A nanobody against a MarR family regulator

The starting design is a nanobody set against the helices and a loop of a MarR family transcriptional regulator from Bacillota. Nothing was tested experimentally: all structures and effects on binding are model predictions.

Target: MFTIEEFLRISNQMRDYYTKKIKDSFQEFNFSPNEISILIILKNNSTITTSTELKVVLGVSKTLISRSVDSLEKKGLIRICIDGKDTRIHHLRLTDRCQPVLKIIDEEIGKINRTLFYDVSVEEMKSLKQTMNKLQKRVEEGK

Starting nanobody: DVQLQASGGGSVQAGGSLRLSCVASQNLNDDVEMGWYRQVPGSQRERVALIYKKGTLYAGSVEGRFTISRDNAKNSIYLQMNNLKPEDSAVYYCRADPDREYWGQGTQVTVSS

Computed backbone of the complex, before any changes:
């Protein structure tokens, strides 16, 4: 029988595979893993825009987030925008200069999807998504 | 498929400059990714510089010394290589869409100490 411990073990293996593939796809370029992670989060989550939110999502120190944000801004890949109502709030936005980085990320994610799911049918993917949605609802209910 | 023809290689002394050119056989729109790659015998091919509609990426080993540019009117990309070092010696290739299998003939760059 499939258990939560087995699911977590397999999920960790998949995360490690994903992380290594993304890291390797940038090996010639001067990016830290945290810089790439910040760009992925900002690309995929329009509601996550501040360093405080990034710190929570990434689970890393405030110093490491600040250093990575400063580096990305210096590279011209993000810009800092002051909130229209509260000038203490700084929003991070991707710039158009991210196109090459976002393209590499998208291509590598495409390769990962093809590798991991090459013999997984559309029906199997649909069942997996439905199962994950049920589990997610249970987790949200137990909060 | 778009055919790309790379040229401009040669021999230079360390500290010198070269400009590589790459001309496409068909008109390219701004959305086509293009780039320069290089390979030393016995090593894997590495990405040197990539250019998109808005934005460029440079390998850390060439940043500040090399500049990629695009001229869509001439269906061309260029690589201006300044302050060349012996470790820049390689065969240089240009490509549109780096997933394609064909690498064609490149242009040799040789930098003497």
């Amino acid at each position: 029988m499939f258990t939560i411990e087995e699911f977590l073990r397999i999920s960790n293996q998949m995360r490690d595979y994903y992380t290594k593939k993304i890291k390797d796809s940038f090996q010639e370029f001067n990016f830290s893993p945290n810089e790439i992670s910040i760009l992925i989060i900002l690309k995929n989550n329009s509601t996550i825009t501040t360093s405080t939110e990034l710190k929570v999502v990434l689970g890393v120190s405030k110093t490491l987030i600040s250093r990575s944000v400063d580096s990305l801004e210096k590279k011209g890949l993000i810009r800092i925008c002051i909130d229209g109502k509260d000038t203490r709030i700084h929003h991070l936005r991707l710039t158009d200069r991210c196109q090459p980085v976002l393209k590499i990320i998208d291509e590598e994610i495409g390769k990962i999807n093809r590798t991991l799911f090459y013999d997984v049918s559309v029906e199997e993917m649909k069942s997996l998504k439905q199962t994950m949605n049920k589990l997610q609802k249970r987790v949200e209910e137990g909060k | 498929d778009v055919q790309l023809q790379a040229s401009g290689g040669g021999s230079v002394q360390a500290g010198g400059s070269l400009r590589l050119s790459c001309v496409a056989s068909q008109n390219l729109n701004d959305d086509v990714e293009m780039g320069w790659y290089r390979q030393v015998p016995g090593s894997q091919r590495e990405r040197v510089a990539l250019i998109y509609k808005k934005g460029t990426l440079y390998a850390g080993s060439v940043e500040g010394r090399f500049t990629i540019s695009r001229d869509n009117a001439k269906n061309s990309i260029y690589l201006q290589m300044n302050n060349l070092k012996p470790e820049d010696s390689a065969v240089y290739y240009c490509r549109a869409d780096p997933d394609r299998e064909y690498w064609g003939q490149g242009t040799q760059v040789t930098v003497s100490s």

Numbering is sequential along each chain, not by an antibody scheme. In the nanobody's CDR2, Leu57 lies against target Phe29, Phe31 and Pro100, Tyr52 meets Pro100 and Lys103, and Lys54 forms a salt bridge with Asp96. Nanobody Glu46, Arg47, Ala59 and Gly60 gather around target Glu28.

Each round mutates the parent, the best design so far. Mutated residues are always the nanobody's, and the residues they touch are the target's.

1. Q: Asn29 and Val32 in CDR1 and Asp97 in CDR3 make no lasting target contact. What follows from Asn29 to Asp, Val32 to Ile and Asp97 to Ser? A: The variant ranks higher and becomes the parent. The new residues also stay clear of the target, so contacts do not explain the gain.

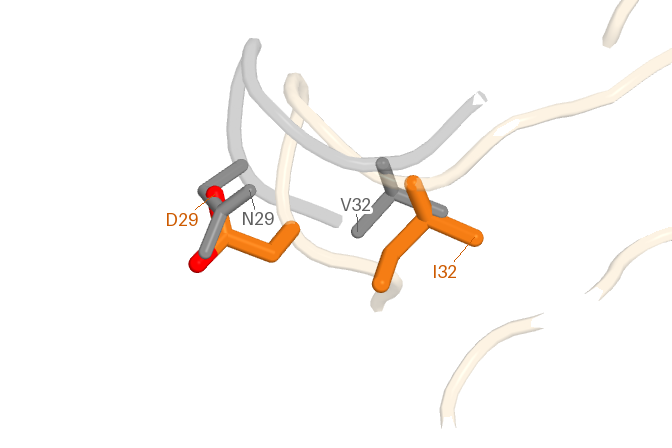
Asn29 to Asp and Val32 to Ile, with old side chains gray and new ones orange; target residues, elsewhere blue, are too distant to appear. Throughout, dashed lines are the polar contacts of just the one model drawn; a bond that most other predictions lack is treated as absent in the text.

2. Q: Tyr52 touches Pro100 and Lys103, Lys54 touches Asp96 and Gln99, and Ala59 meets Glu28. How do Tyr52 to Asp, Lys54 to Tyr and Ala59 to Leu fare? A: Predicted binding is much weaker, and the parent stays. No reliable pose emerges. Replacing the ring over Pro100 with a small, charged group may contribute.

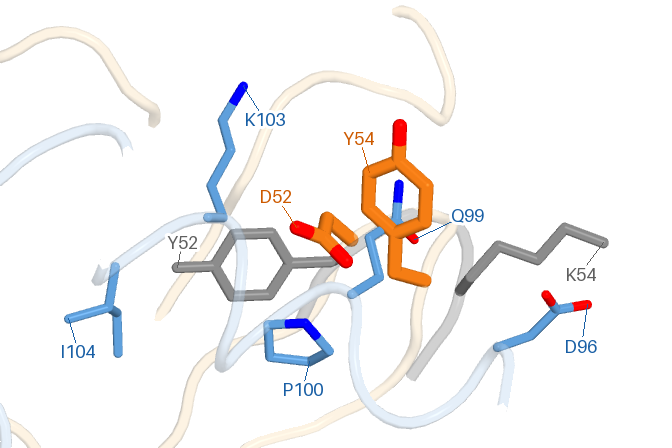
Lys54 to Tyr and Tyr52 to Asp, overlaid on the parent's pose near Asp96, Pro100 and Lys103.

3. Q: Lys53 brushes Gln99, between the same Tyr52 and Lys54. What about Tyr52 to Leu, Lys53 to His and Lys54 to Thr? A: This ranks lower and is dropped. Leu52 touches Gln99 and Pro100, His53 has no lasting contact, and Thr54 hydrogen-bonds to the Asp96 backbone. Leu50 gains Ile104, but position 52 loses Lys103, perhaps because leucine has less reach.

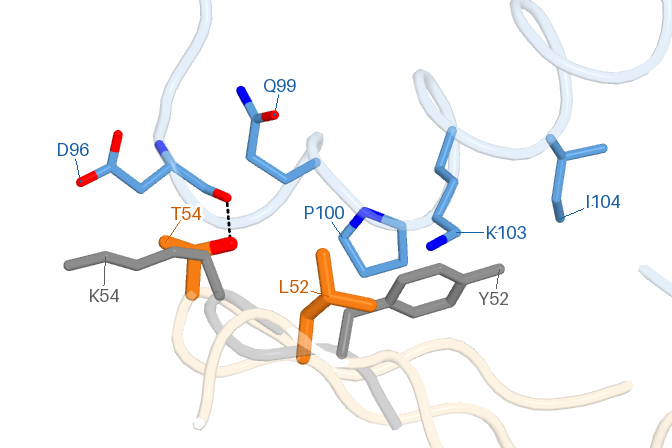
Lys54 to Thr and Tyr52 to Leu beside Asp96, Gln99, Pro100 and Lys103.

4. Q: Gly55 grazes Pro100, Leu57 covers Phe29, Phe31 and Pro100, and Tyr58 grazes Phe29. Do Gly55 to Thr, Leu57 to Asp and Tyr58 to Arg help? A: They are predicted to be strongly deleterious and are discarded. The nanobody cannot be placed reliably. Burying aspartate against two phenylalanines is a likely cost.

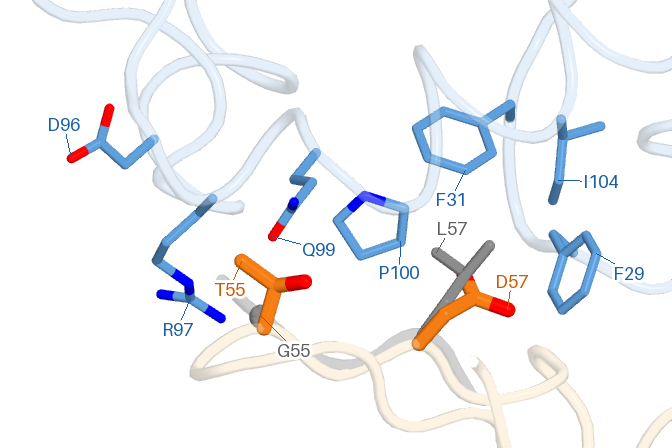
Leu57 to Asp and Gly55 to Thr, overlaid on the parent's pose near Phe29, Phe31 and Pro100.

5. Q: With Gly55 near Pro100, Leu57 on the phenylalanines and Ala59 at Glu28, what comes of Gly55 to Ser, Leu57 to Tyr and Ala59 to Glu? A: The variant ranks far lower, leaving the parent in place. Its pose is uncertain. Tyrosine may crowd the hydrophobic patch, and Glu59 may repel Glu28.

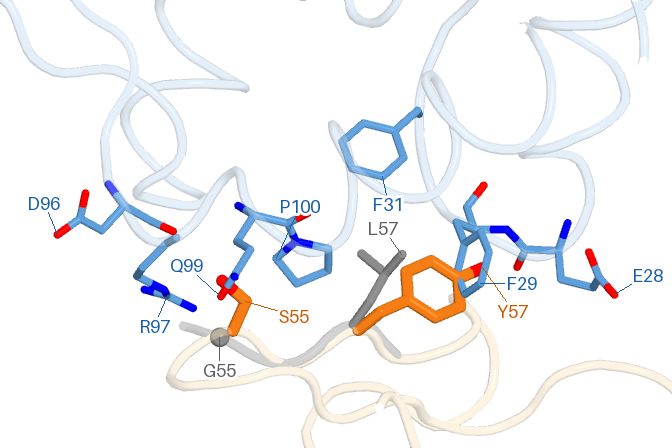
Leu57 to Tyr and Gly55 to Ser, overlaid on the parent's pose near Phe29, Phe31 and Pro100.

6. Q: Glu33 in CDR1 forms a salt bridge with Lys103, which Tyr52 also touches, while Leu57 covers the hydrophobic patch. How do Glu33 to Leu, Tyr52 to Glu and Leu57 to Ile compare? A: They are far inferior by the score and are not kept. No dependable pose results, possibly because both original partners of Lys103 are replaced.

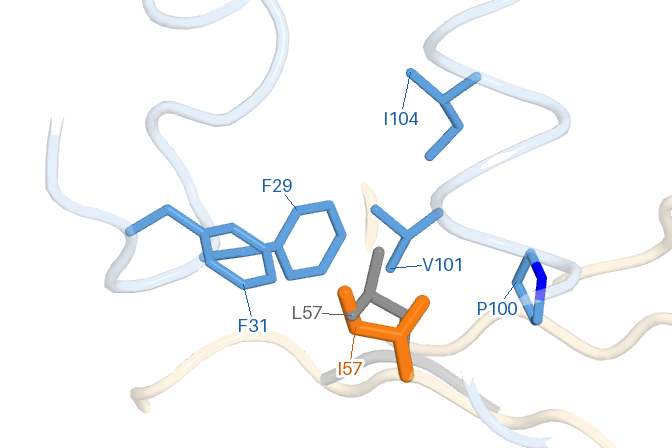
Leu57 to Ile beside Phe29, Phe31, Pro100 and Val101.

7. Q: Tyr52 and Gly55 both border Pro100, and Ala59 meets Glu28. What do Tyr52 to Phe, Gly55 to Thr and Ala59 to Pro do? A: The variant is predicted to bind much more weakly and is set aside. Its placement is unresolved. Phenylalanine keeps the ring, but the missing hydroxyl, threonine's branch or proline's rigid backbone could each matter.

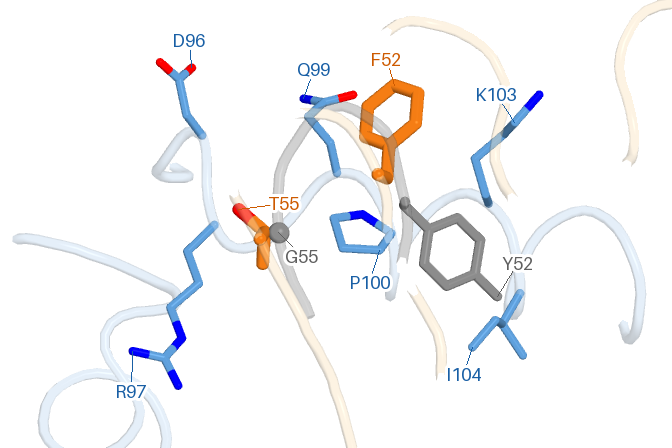
Tyr52 to Phe and Gly55 to Thr near Asp96, Pro100 and Lys103.

8. Q: Met34 has no lasting contact, Thr56 grazes Pro100, and Leu57 touches Phe29, Phe31 and Pro100. What is the effect of Met34 to Val, Thr56 to Ser and Leu57 to Ile? A: The set is predicted to be beneficial and gives the new parent. Ile57 adds Val101, Ser56 brushes Arg97 and Pro100, and Val34 stays off the target. Leu50 gains Ile104, and Lys53 takes over side-chain contact with Gln99 from Lys54. Fuller hydrophobic contact may help, though no mutation is isolated.

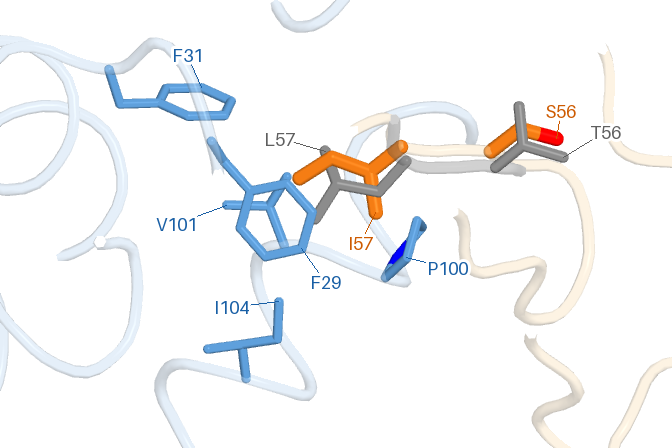
Leu57 to Ile and Thr56 to Ser near Phe29, Phe31, Pro100 and Val101.

9. Q: Tyr52 now spans Gln99, Pro100 and Lys103, Lys54 pairs with Asp96, and Tyr58 grazes Phe29. How do Tyr52 to Phe, Lys54 to Gln and Tyr58 to Phe rank? A: Far lower, so the parent stands. There is no trustworthy pose. Losing two hydroxyls and the charge facing Asp96 may be responsible.

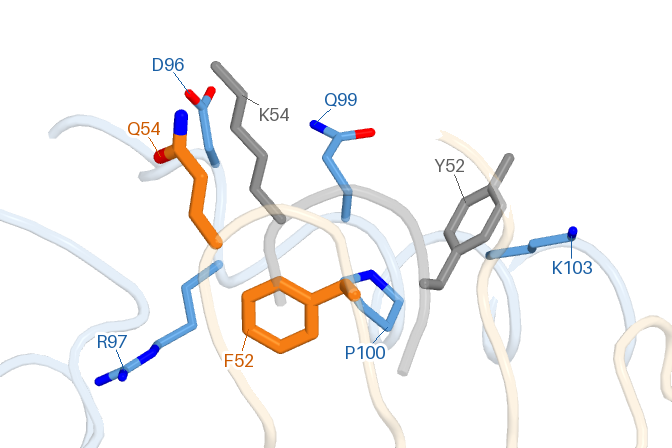
Tyr52 to Phe and Lys54 to Gln near Asp96, Gln99 and Lys103.

10. Q: Glu33 and Tyr52 touch Lys103, with Glu33 also near the like-charged Glu107, and Gly55 skims Asp96, Arg97 and Pro100. What follows from Glu33 to Arg, Tyr52 to Arg and Gly55 to Ile? A: Predicted binding is far weaker, and the mutations are dropped. The pose is undetermined. Two arginines may repel Lys103, and isoleucine may not fit where glycine did.

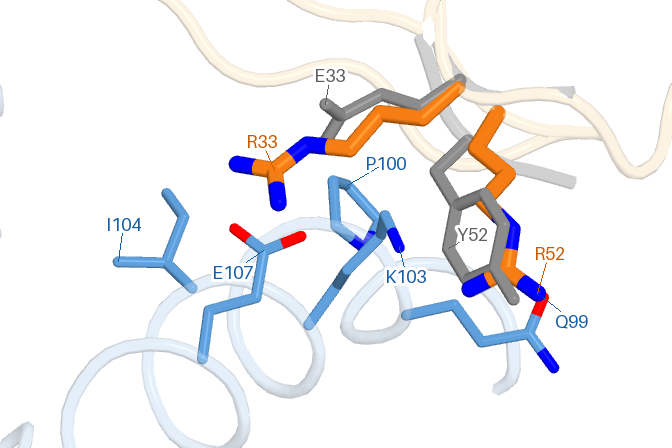
Tyr52 to Arg and Glu33 to Arg, overlaid on the parent's pose near Pro100, Lys103 and Glu107.

11. Q: Gly55 lies close to Asp96, Arg97 and Pro100, Tyr58 to Phe29, and Ala59 to Glu28. How do Gly55 to Thr, Tyr58 to Phe and Ala59 to Ser fare? A: The variant is much inferior by the score and is not adopted. It finds no reliable pose. These are modest changes, suggesting little tolerance somewhere in this stretch.

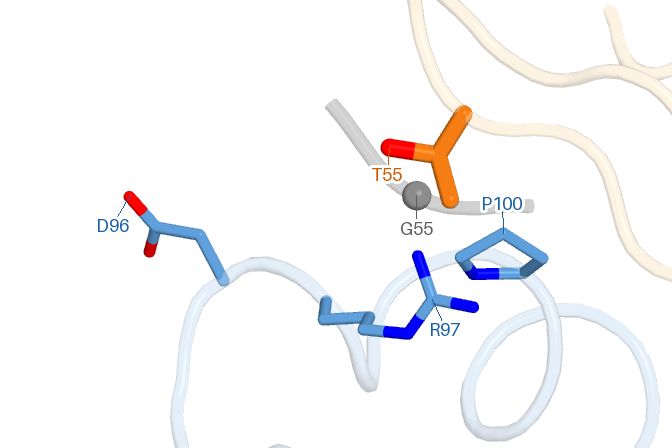
Gly55 to Thr facing Asp96, Arg97 and Pro100.

12. Q: Gly55 skims the same residues, Ile57 touches Phe29, Phe31, Pro100 and Val101, and Pro98 in CDR3 has no lasting contact. What about Gly55 to Ser, Ile57 to Leu and Pro98 to Leu? A: The variant is predicted to bind more tightly and becomes the parent. Ser55 hydrogen-bonds to the Asp96 backbone and rests against Arg97 and Pro100. Leu57 keeps isoleucine's partners, and Leu98 stays off the target. Glu33 regains its Lys103 salt bridge, while Lys54 loses Asp96 and Leu50 eases off Ile104. Serine's bond plausibly helps, which would point to its companions in round 5 as the trouble there.

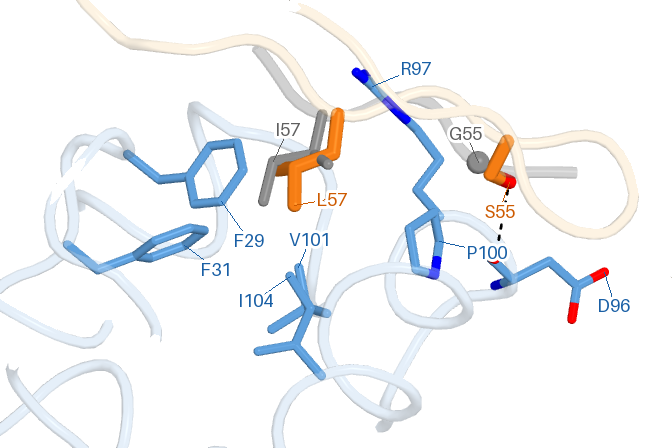
Ile57 to Leu and Gly55 to Ser near Phe29, Phe31, Asp96, Arg97 and Pro100.

13. Q: Leu50 brushes Phe29 and Ile104, Leu57 fills the hydrophobic patch, and Tyr58 grazes Phe29. What comes of Leu50 to Phe, Leu57 to Ile and Tyr58 to Glu? A: They rank far lower and are discarded. Phe50 presses on Phe29 and Ile104, Ile57 loses Val101, and Glu58 still grazes Phe29. Nanobody Arg95 gains a salt bridge to Glu107, but those from Glu33 to Lys103 and Arg47 to Glu28 disappear. Since Ile57 was tolerated in round 8, Phe50 or Glu58 may be shifting the interface.

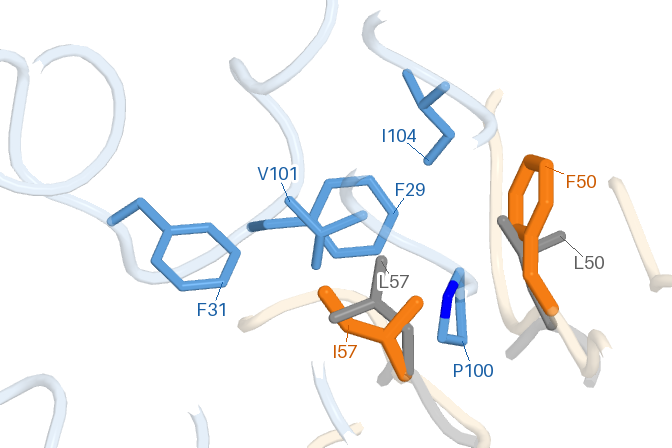
Leu57 to Ile and Leu50 to Phe near Phe29, Phe31, Val101 and Ile104.

14. Q: Lys53 touches Gln99, Leu57 the hydrophobic patch, and Tyr58 the edge of Phe29. What do Lys53 to Met, Leu57 to Met and Tyr58 to Trp do? A: The set is predicted to be highly deleterious, and the parent is retained. No clear pose forms. Flexible methionine or bulky tryptophan may fit poorly.

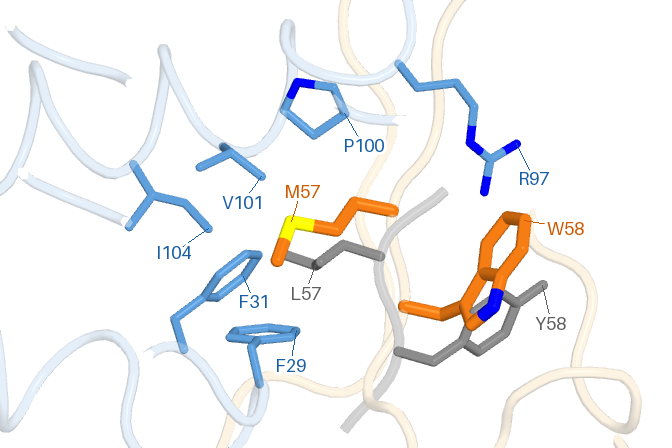
Leu57 to Met and Tyr58 to Trp near Phe29, Phe31 and Pro100.

15. Q: Leu50 brushes Phe29 and Ile104, Ser55 bonds to the Asp96 backbone, and Tyr58 grazes Phe29. How do Leu50 to Tyr, Ser55 to Thr and Tyr58 to Phe compare? A: Predicted binding is much weaker, so they are not kept. The pose is unreliable. Threonine's extra methyl or a ring at 50 may crowd the interface, and Phe58 is also suspect.

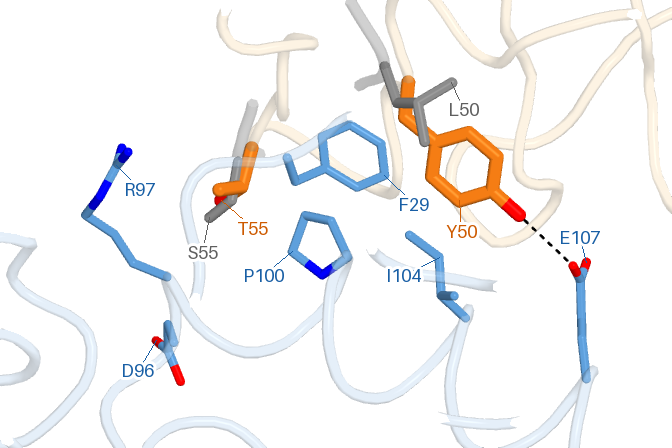
Ser55 to Thr and Leu50 to Tyr near Phe29, Asp96, Pro100 and Ile104.

The best design comes from round 12. It ranks far higher than the start, with a moderately confident predicted interface. It carries Asp29, Ile32, Val34, Ser55, Ser56, Ser97 and Leu98, with Leu57 restored.

Final nanobody: DVQLQASGGGSVQAGGSLRLSCVASQNLDDDIEVGWYRQVPGSQRERVALIYKKSSLYAGSVEGRFTISRDNAKNSIYLQMNNLKPEDSAVYYCRASLDREYWGQGTQVTVSS

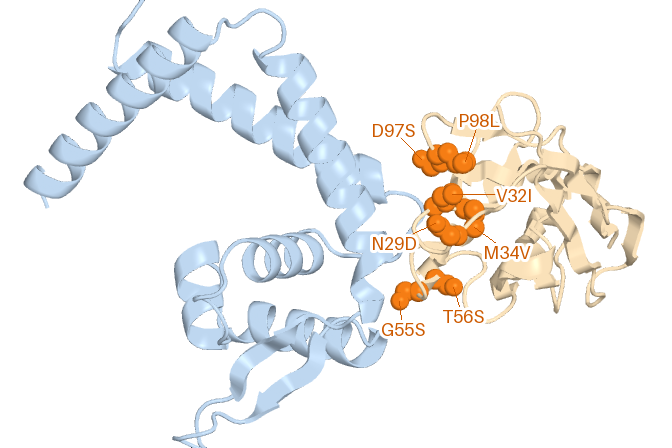
The final complex, with target pale blue, nanobody pale orange and side chains that differ from the start as orange spheres.

Because mutations always came in groups, preferences at single positions are inferences. The predictions favor leucine or isoleucine at nanobody position 57, against target Phe29, Phe31, Pro100 and Val101. They favor Tyr52 across Gln99, Pro100 and Lys103, with Glu33 pairing with Lys103 and Lys53 beside Gln99. Position 55 suits a small residue, with serine able to bond to the Asp96 backbone. Around target Glu28, the best design keeps Ala59 and the never-mutated Glu46, Arg47 and Gly60, which supply a salt bridge and backbone hydrogen bonds.

The predictions argue against threonine or isoleucine at 55, aromatic rings at 50, and aspartate, tyrosine or methionine at 57. Every variant replacing Tyr52, Tyr58 or Ala59 also ranks lower, even though Tyr58 makes only slight contact.